The target is the methanogenesis regulatory protein FilR1 middle domain-containing protein.

Target sequence: MEKIGWLSDSVLVTDSETDIFKVHSNFINLLRDAKEIRGVSSIFVPEFSSLFEELILKKKVDVHLVLKKEVQEKIDKEILKEIFSIKGSKFNLYILEENIKAAFTVTDYFFSIGFVRMDGTYDYSNDLISYSKKAIAWGYELFEYYVKLSKRVTSL

Starting minibinder sequence: QRRRSLSREERRRRRRREFEEYFEYSFNALYEEFREVAKNFGDDDKELLEEFEELFREFLRAIRQYF

Predicted starting complex, target first:
Amino acid sequence: MEKIGWLSDSVLVTDSETDIFKVHSNFINLLRDAKEIRGVSSIFVPEFSSLFEELILKKKVDVHLVLKKEVQEKIDKEILKEIFSIKGSKFNLYILEENIKAAFTVTDYFFSIGFVRMDGTYDYSNDLISYSKKAIAWGYELFEYYVKLSKRVTSL
Amino acid sequence: QRRRSLSREERRRRRRREFEEYFEYSFNALYEEFREVAKNFGDDDKELLEEFEELFREFLRAIRQYF
Repeated sequence: MEKIGWLSDSVLVTDSETDIFKVHSNFINLLRDAKEIRGVSSIFVPEFSSLFEELILKKKVDVHLVLKKEVQEKIDKEILKEIFSIKGSKFNLYILEENIKAAFTVTDYFFSIGFVRMDGTYDYSNDLISYSKKAIAWGYELFEYYVKLSKRVTSL
Repeated sequence: QRRRSLSREERRRRRRREFEEYFEYSFNALYEEFREVAKNFGDDDKELLEEFEELFREFLRAIRQYF
């Protein structure tokens, strides 16, 4: 009776007064341990350039990203050109023109989803992380719908 | 006169209710987006949405235990 559903392996990560970037830092650290990453992002994350360099260019992690068009346009074009120039890269980029609010990630070992504030903006201060297989499988199914809604980009 | 002090217990209950309302709003907003995304392909995908609702209610239940 101690564990119930997929929340038994889940945690809500919340920023604190002494660590206003805790949610962001925790998420970035989790990604560094992932072997396979699938993400849908409606928001720009300032660390995208350094993450892309570390995970995709150096570690060759299998990465699939669905980005809202406005978010993709904010990414350093020279970084994207370098990523697309590497043969054998496991990077798959998809561009979404529809206006979406969701930001979630599914990897080989965790699922992560953010929240939307009542004013319609993204909540950077709270993140739900689940390590359950059910949440991961569910996130993978959801990700496929976003891929179908998007257009794949193979070069700049 | 002045609303003064909610007891500590009343303040705690108010914060819990505010958290529950916030998360309920957010999950409903995400649910509607997920439904619309699936519908773009003529798909209702009731199982996907029902699993999200179940997970959401389990999340709310867990939050209530903490507050």

All structures and effects of substitutions described here were computationally predicted, not measured.

## L30T and L55V

In the starting design, the first parent, Leu30 on helix 1 lay against the target's Ala102, Ile113 and Val116, and Leu55 on helix 2 touched its Trp6. For the L30T/L55V variant, the predicted strength of binding shrank sharply. No reliable pose emerged. Shorter, β-branched side chains may have filled these hydrophobic sites poorly, although either substitution could have been responsible.

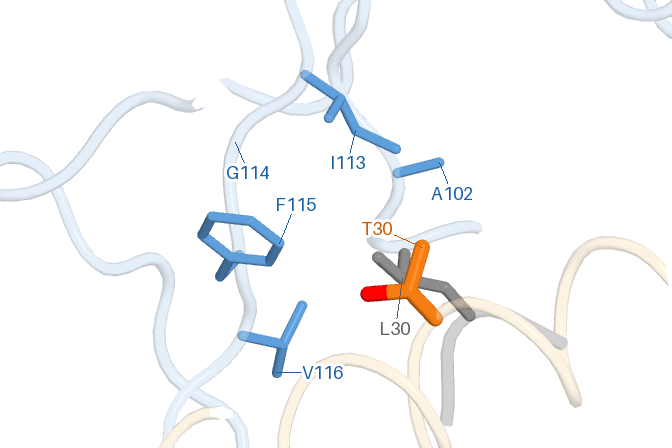
L30T, with the old side chain in gray, the new one in orange, and target residues including Ala102, Ile113 and Val116 in blue. Throughout, dashed lines are the polar contacts of just the one model drawn; the text follows the consensus of the predictions, so the two can differ.

## S26I and L30K

Binder Ser26, a turn from Leu30, touched target Phe115 and hydrogen-bonded to the backbone of Val116. Against the target, the S26I/L30K variant was predicted to perform far worse than the parent, and it could not be placed with confidence. Isoleucine lacks serine's hydroxyl, and lysine would bring a charge to the hydrophobic patch under Leu30, so both were plausible causes.

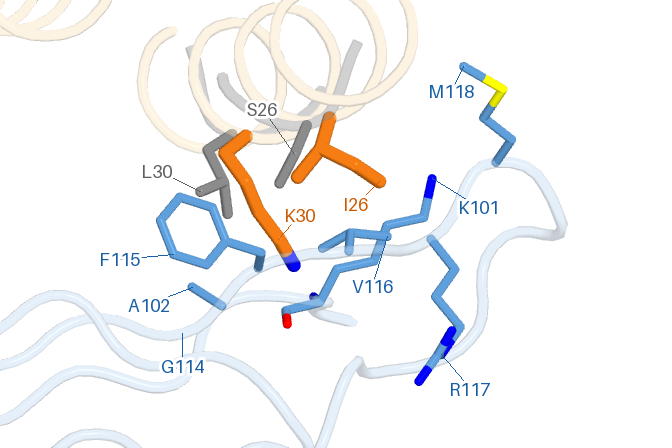
S26I and L30K laid onto the parent's pose, near target Ala102, Phe115 and Val116.

## F23L and F41I

Two binder rings became aliphatic: Phe23, which contacted target Leu12 and Phe115, and Phe41, which rested on target Lys148 and Leu149. The model said F23L/F41I left the interface essentially intact, and the parent was retained. Leu23 held on to Phe115 while binder Phe19 picked up Leu12, and Ile41 kept both old partners and added target Tyr145. Neither ring appeared essential.

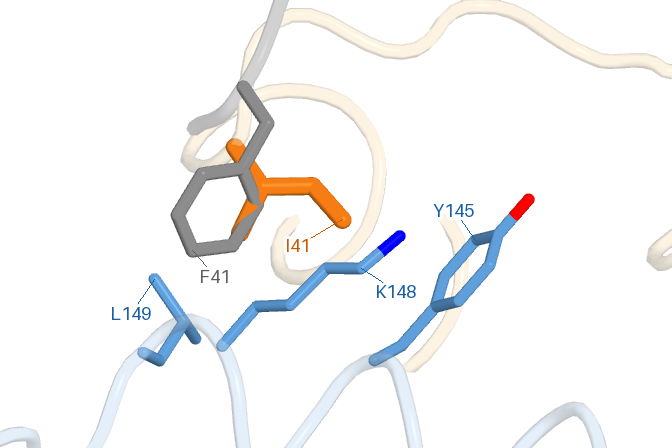
F41I beside target Tyr145, Lys148 and Leu149.

## V37R and D45V

Binder Val37 sat among the target's helical Tyr145, Tyr146 and Leu149, and Asp45, in the loop between the binder's helices, hydrogen-bonded to Tyr145. With V37R/D45V, the expected strength of binding fell steeply, and no dependable pose was found. Arginine may have been too long and polar for the valine's niche, while Val45 could not offer a side-chain hydrogen bond.

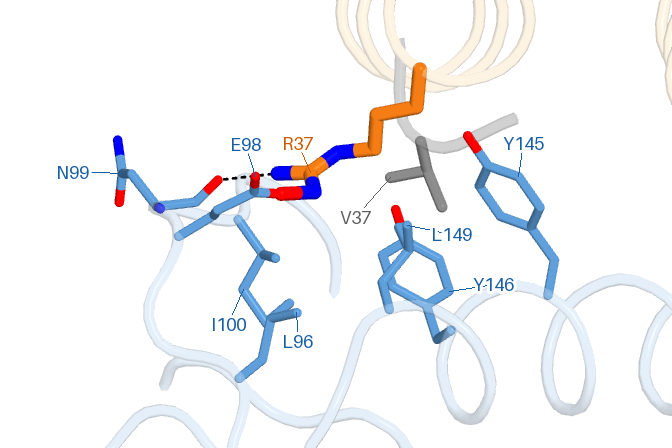
V37R among target Ile100, Tyr145, Tyr146 and Leu149.

## F23L and F59W

F23L returned with a substitution at helix 2's Phe59, whose only target partner was Leu128. The F23L/F59W variant was predicted to outperform the parent, and both substitutions were carried forward.

Trp59 spread across the target's strand residues Phe111, Ile113 and Leu128 and hydrogen-bonded to its Ser10. Leu23 kept target Phe115, and binder Phe19 gained target Leu12 and Asn126. The broad indole probably covered the sheet better. F23L's earlier appearance in a neutral pair fitted that reading, but F59W was never tested alone.

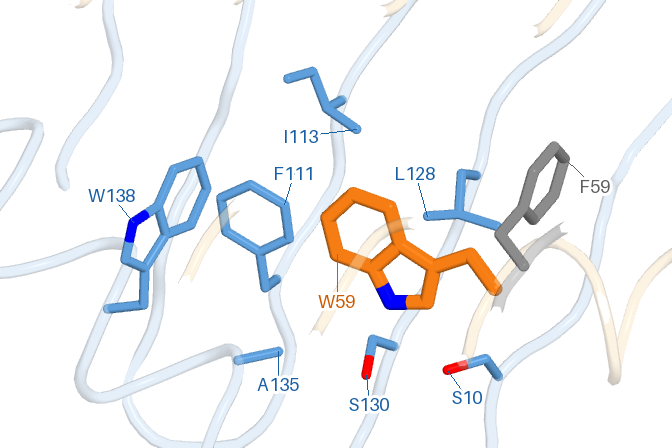
F59W with target Ser10, Phe111, Ile113 and Leu128.

## Y22R and F34S

Binder Tyr22 lay against target Phe115 and Arg117 and hydrogen-bonded to Asp123, while binder Phe34 nestled among target Ile113, Trp138, Leu142 and Tyr146. According to the model, Y22R/F34S greatly weakened the interface, leaving the pose uncertain. Serine would probably leave a hydrophobic hollow unfilled, and Arg22 might be repelled by the target's Arg117.

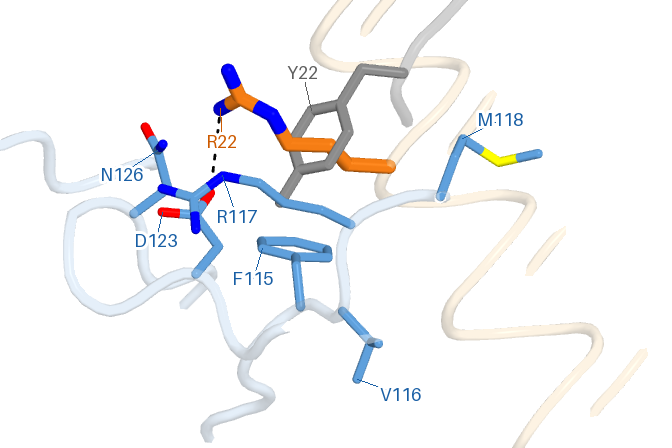
Y22R near target Phe115, Arg117 and Asp123.

## F41L and W59M

In this parent, Phe41 touched target Tyr145, Lys148 and Leu149, and Trp59 covered the target's sheet. For F41L/W59M, the computed strength of binding declined. Leu41 kept the same partners, whereas Met59 touched target Phe115 and Leu128 but gave up Phe111, Ile113 and the bond to Ser10. That made position 59 the likelier source of the loss.

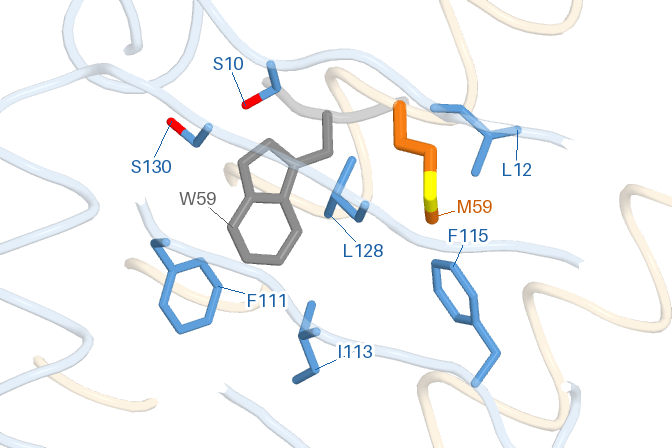
W59M with target Phe111, Ile113, Phe115 and Leu128.

## E51W and W59T

On helix 2, Glu51 sat near the like charge of target Glu141, two turns from the sheet-facing Trp59. Against the target, the E51W/W59T variant performed worse than the parent in the prediction. Trp51 found target Lys134 and Trp138, but Thr59 only grazed Leu128, and binder Leu30 lost target Ile113 and Val116. Any relief of repulsion was apparently outweighed by poorer coverage of the sheet.

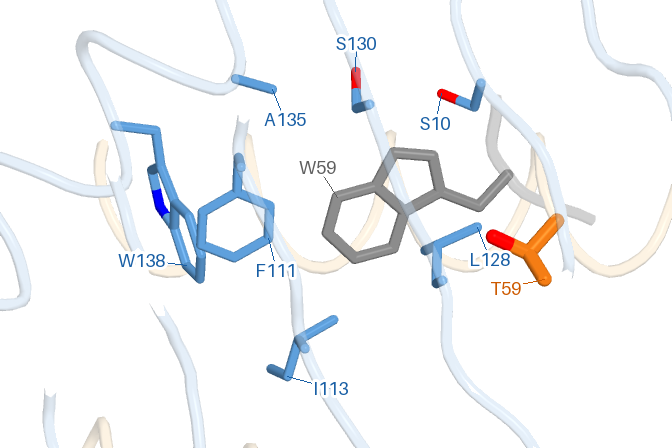
W59T with target Phe111, Ile113 and Leu128.

## F34L and L48F

Binder Phe34 and Leu48 both contacted target Trp138 and Leu142, so this pair moved a ring from one binder helix to the other. The model indicated that F34L/L48F severely weakened the interface. Leu34 lost target Ile113, Phe48 kept the leucine's partners, and binder Asp45 no longer lay against target Tyr145. These modest changes did not explain so large a drop.

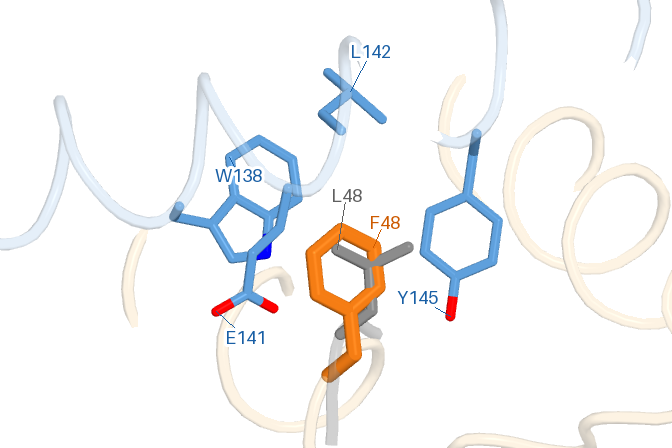
L48F beside target Trp138, Glu141, Leu142 and Tyr145.

## E33M and A62M

Binder Glu33 hydrogen-bonded to the target's Tyr146 and to its backbone at Lys101 and Ala102, while binder Ala62 touched target Ser10. For the E33M/A62M variant, predicted binding strength dropped drastically, with no trustworthy pose. Methionine cannot reproduce a carboxylate's hydrogen bonds, which may account for the result, though crowding at position 62 was also possible.

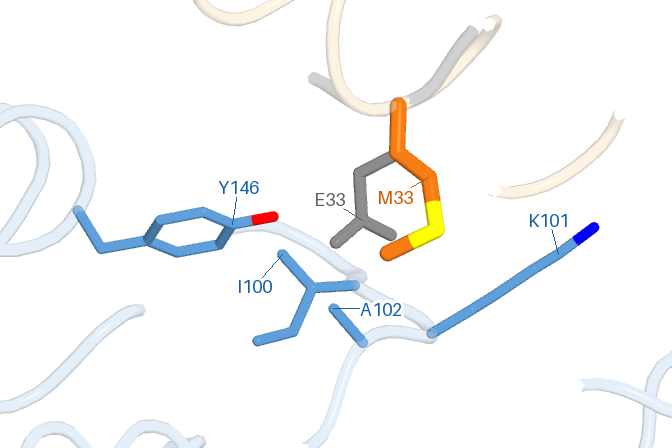
E33M laid onto the parent's pose, with target Ile100, Lys101, Ala102 and Tyr146.

## S26T and N40R

Along helix 1, Ser26 touched target Phe115 and bonded to the backbone of Val116, and Asn40 rested on target Leu149. The S26T/N40R variant was predicted to perform better against the target and became the new parent.

Thr26 preserved the serine's interactions and added packing against Val116, as its extra methyl group would allow. Arg40 kept Leu149 and formed a salt bridge with target Glu98. Either addition, or both, could have supplied the gain.

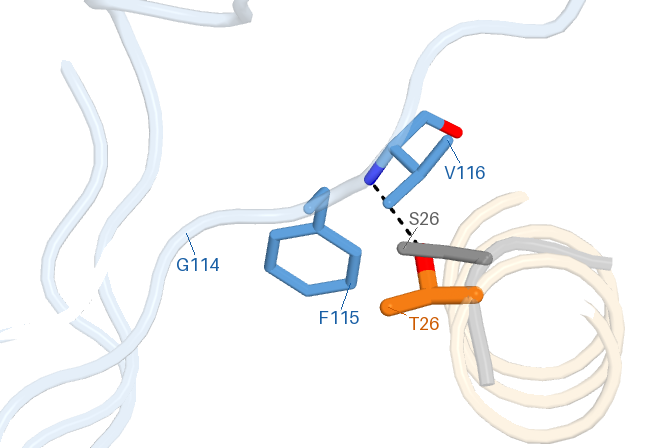
S26T beside target Gly114, Phe115 and Val116.

## L48F and W59F

In the new parent, Leu48 touched target Trp138 and Tyr145, and Trp59 covered target Phe111, Ile113 and Leu128, now hydrogen-bonding to Ser130. The model said L48F/W59F made the interface much weaker. Phe48 added target Glu141 and Leu142. Phe59 kept Leu128 but traded its other target partners for Leu12 and Phe115, suggesting that a smaller ring without an NH could not stand in for the indole.

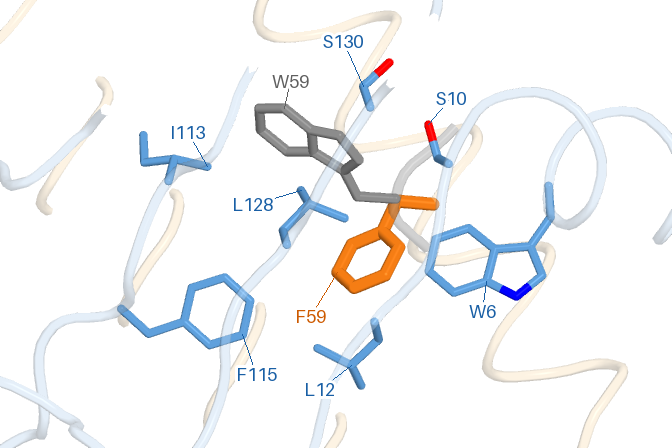
W59F with target Leu12, Ile113, Phe115, Leu128 and Ser130.

## Q1S and L48F

Binder Leu48, against target Trp138 and Tyr145, was replaced again, this time with the N-terminal Gln1, which had no lasting target contact. For Q1S/L48F, the predicted strength of binding persisted, and the parent stayed. Phe48 again reached target Glu141 and Leu142, without evident benefit. Its tolerance here implicated W59F in the preceding loss and, less directly because the parent differed, F34L in the earlier one.

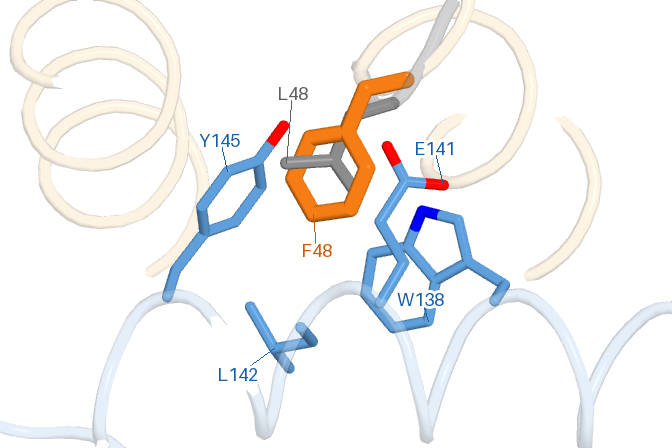
L48F with target Trp138, Glu141, Leu142 and Tyr145.

## F34L and E58G

Binder Phe34 sat against target Trp138, Leu142 and Tyr146, while binder Glu58 hydrogen-bonded to target Ser10, close to the like-charged Asp9. The F34L/E58G variant was computed to perform far below the parent. Leu34 retained the ring's partners, but Gly58 made no stable contact. Glycine may have loosened helix 2, yet a second large loss involving F34L suggested that leucine could touch the same residues without filling the space between them.

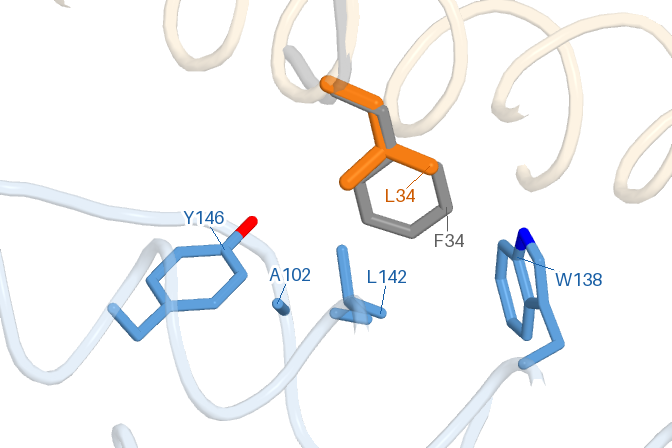
F34L among target Ala102, Trp138, Leu142 and Tyr146.

## E33Y and E54Y

Tyrosines replaced binder Glu33, with its hydrogen bonds to the target's backbone and Tyr146, and binder Glu54, which formed a salt bridge with target Lys134. In the model, E33Y/E54Y badly weakened the interface, and the binder had no convincing placement. As with methionine, losing the carboxylate at position 33 was a likely cause, though the missing salt bridge may have contributed.

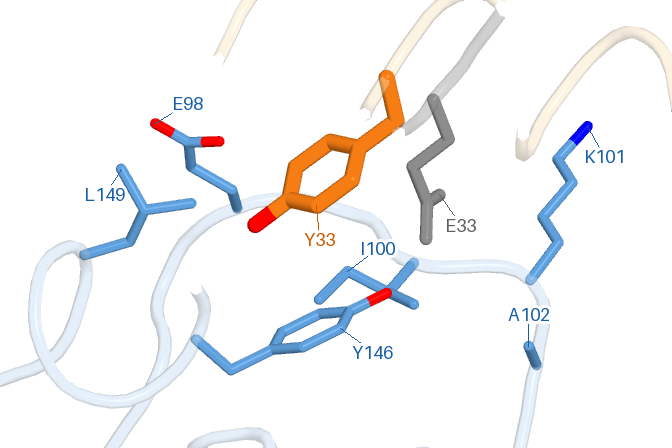
E33Y near target Ile100, Lys101, Ala102 and Tyr146.

## F34M and E51Y

Binder Phe34 and Glu51 both bordered target Trp138, with Phe34 also reaching Leu142 and Tyr146. For the F34M/E51Y variant, modelled binding strength shrank greatly. Met34 lost Tyr146, while Tyr51 lay against target Lys134 and Trp138. Every variant lacking Phe34 had fared much worse, which argued for a rigid ring there, although each carried a second substitution.

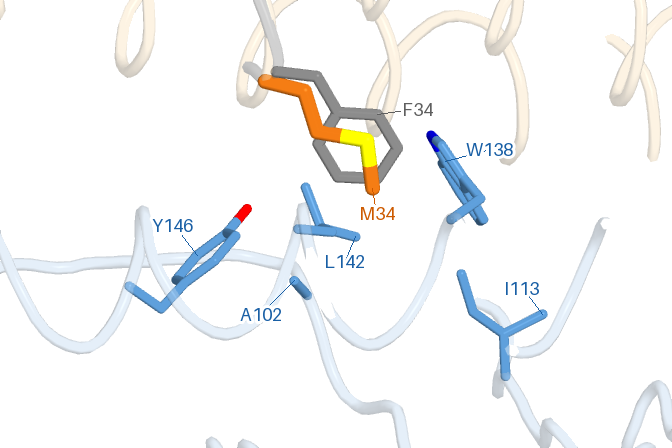
F34M among target Trp138, Leu142 and Tyr146.

## L48M and Y66R

At opposite ends of helix 2, Leu48 touched target Trp138 and Tyr145, and Tyr66 lay over target Leu12 and Thr14. Against the target, L48M/Y66R was expected to perform worse than the parent. Met48 reproduced the leucine's contacts, whereas Arg66 exchanged the ring's packing for a hydrogen bond to the backbone of Leu12. That exchange seemed the more probable cost.

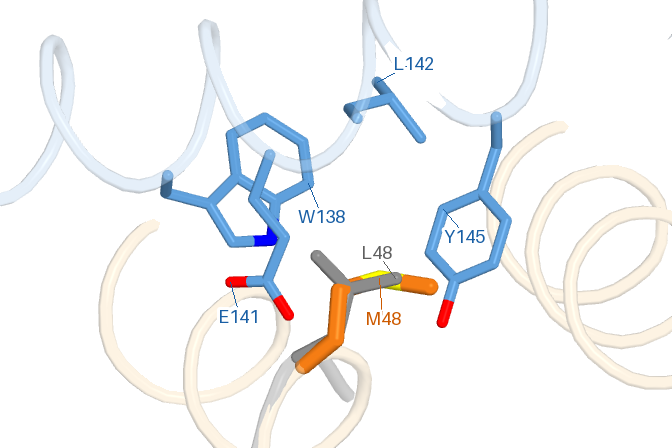
L48M beside target Trp138 and Tyr145.

## Y22L and F41L

Binder Tyr22 contacted target Phe115 and Arg117 and hydrogen-bonded to Asp123, and binder Phe41 rested on target Lys148 and Leu149. The model said Y22L/F41L weakened the interface. Leu22 kept Phe115 and Arg117 and reached target Asn126 but lost Asp123, while Leu41 added target Tyr145. The missing hydrogen bond was a reasonable explanation, although F41L, present in two weaker variants, could not be cleared.

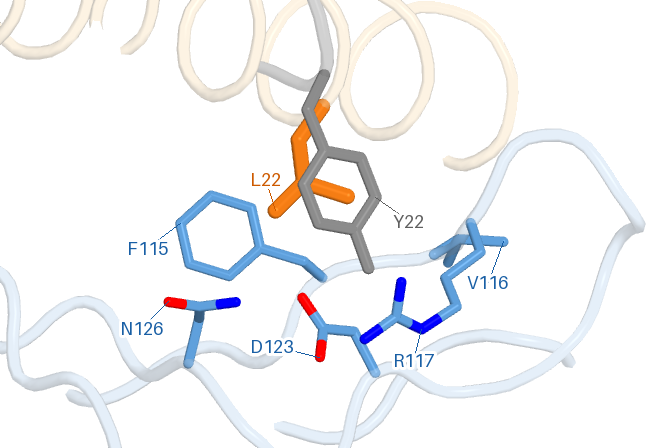
Y22L near target Phe115, Arg117, Asp123 and Asn126.

## The final design and the target's preferences

The best design overall carried F23L, S26T, N40R and F59W. Its interface was confidently predicted and ranked far above that of the starting design.

Final sequence: QRRRSLSREERRRRRRREFEEYLEYTFNALYEEFREVAKRFGDDDKELLEEFEELFREWLRAIRQYF

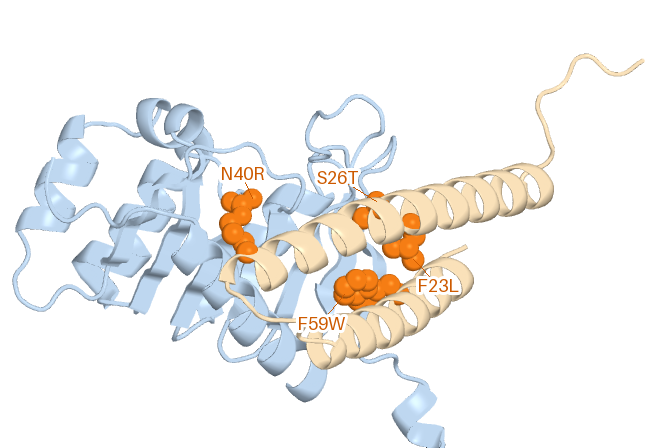
The final complex, with the target pale blue, the binder pale orange and the side chains that differ from the start as orange spheres.

Because substitutions came in pairs, preferences at single positions remain inferences. The predictions favor a hydrophobic center: binder Leu30 against target Ala102, Ile113 and Val116, binder Phe34 against target Trp138, Leu142 and Tyr146, and a compact Val37 beside target Tyr145. At position 59 they favor tryptophan, which spans the target's Phe111, Ile113 and Leu128 while offering a hydrogen bond to a nearby serine.

Around that center, they favor matched polar groups on the binder: Glu33 for the target's backbone at Lys101 and Ala102, a small hydroxyl side chain such as Thr26 for its Val116, Tyr22 for its Asp123, and Arg40 for its Glu98. Binder Tyr66 appears worth keeping over target Leu12 and Thr14. There is more latitude at binder positions 23, 41 and 48, which accepted leucine, isoleucine and phenylalanine, respectively.

The predictions argue against polar or charged replacements at binder positions 30 and 37, removing the carboxylate at 33, and shrinking Phe34 or Trp59, even to another hydrophobic residue.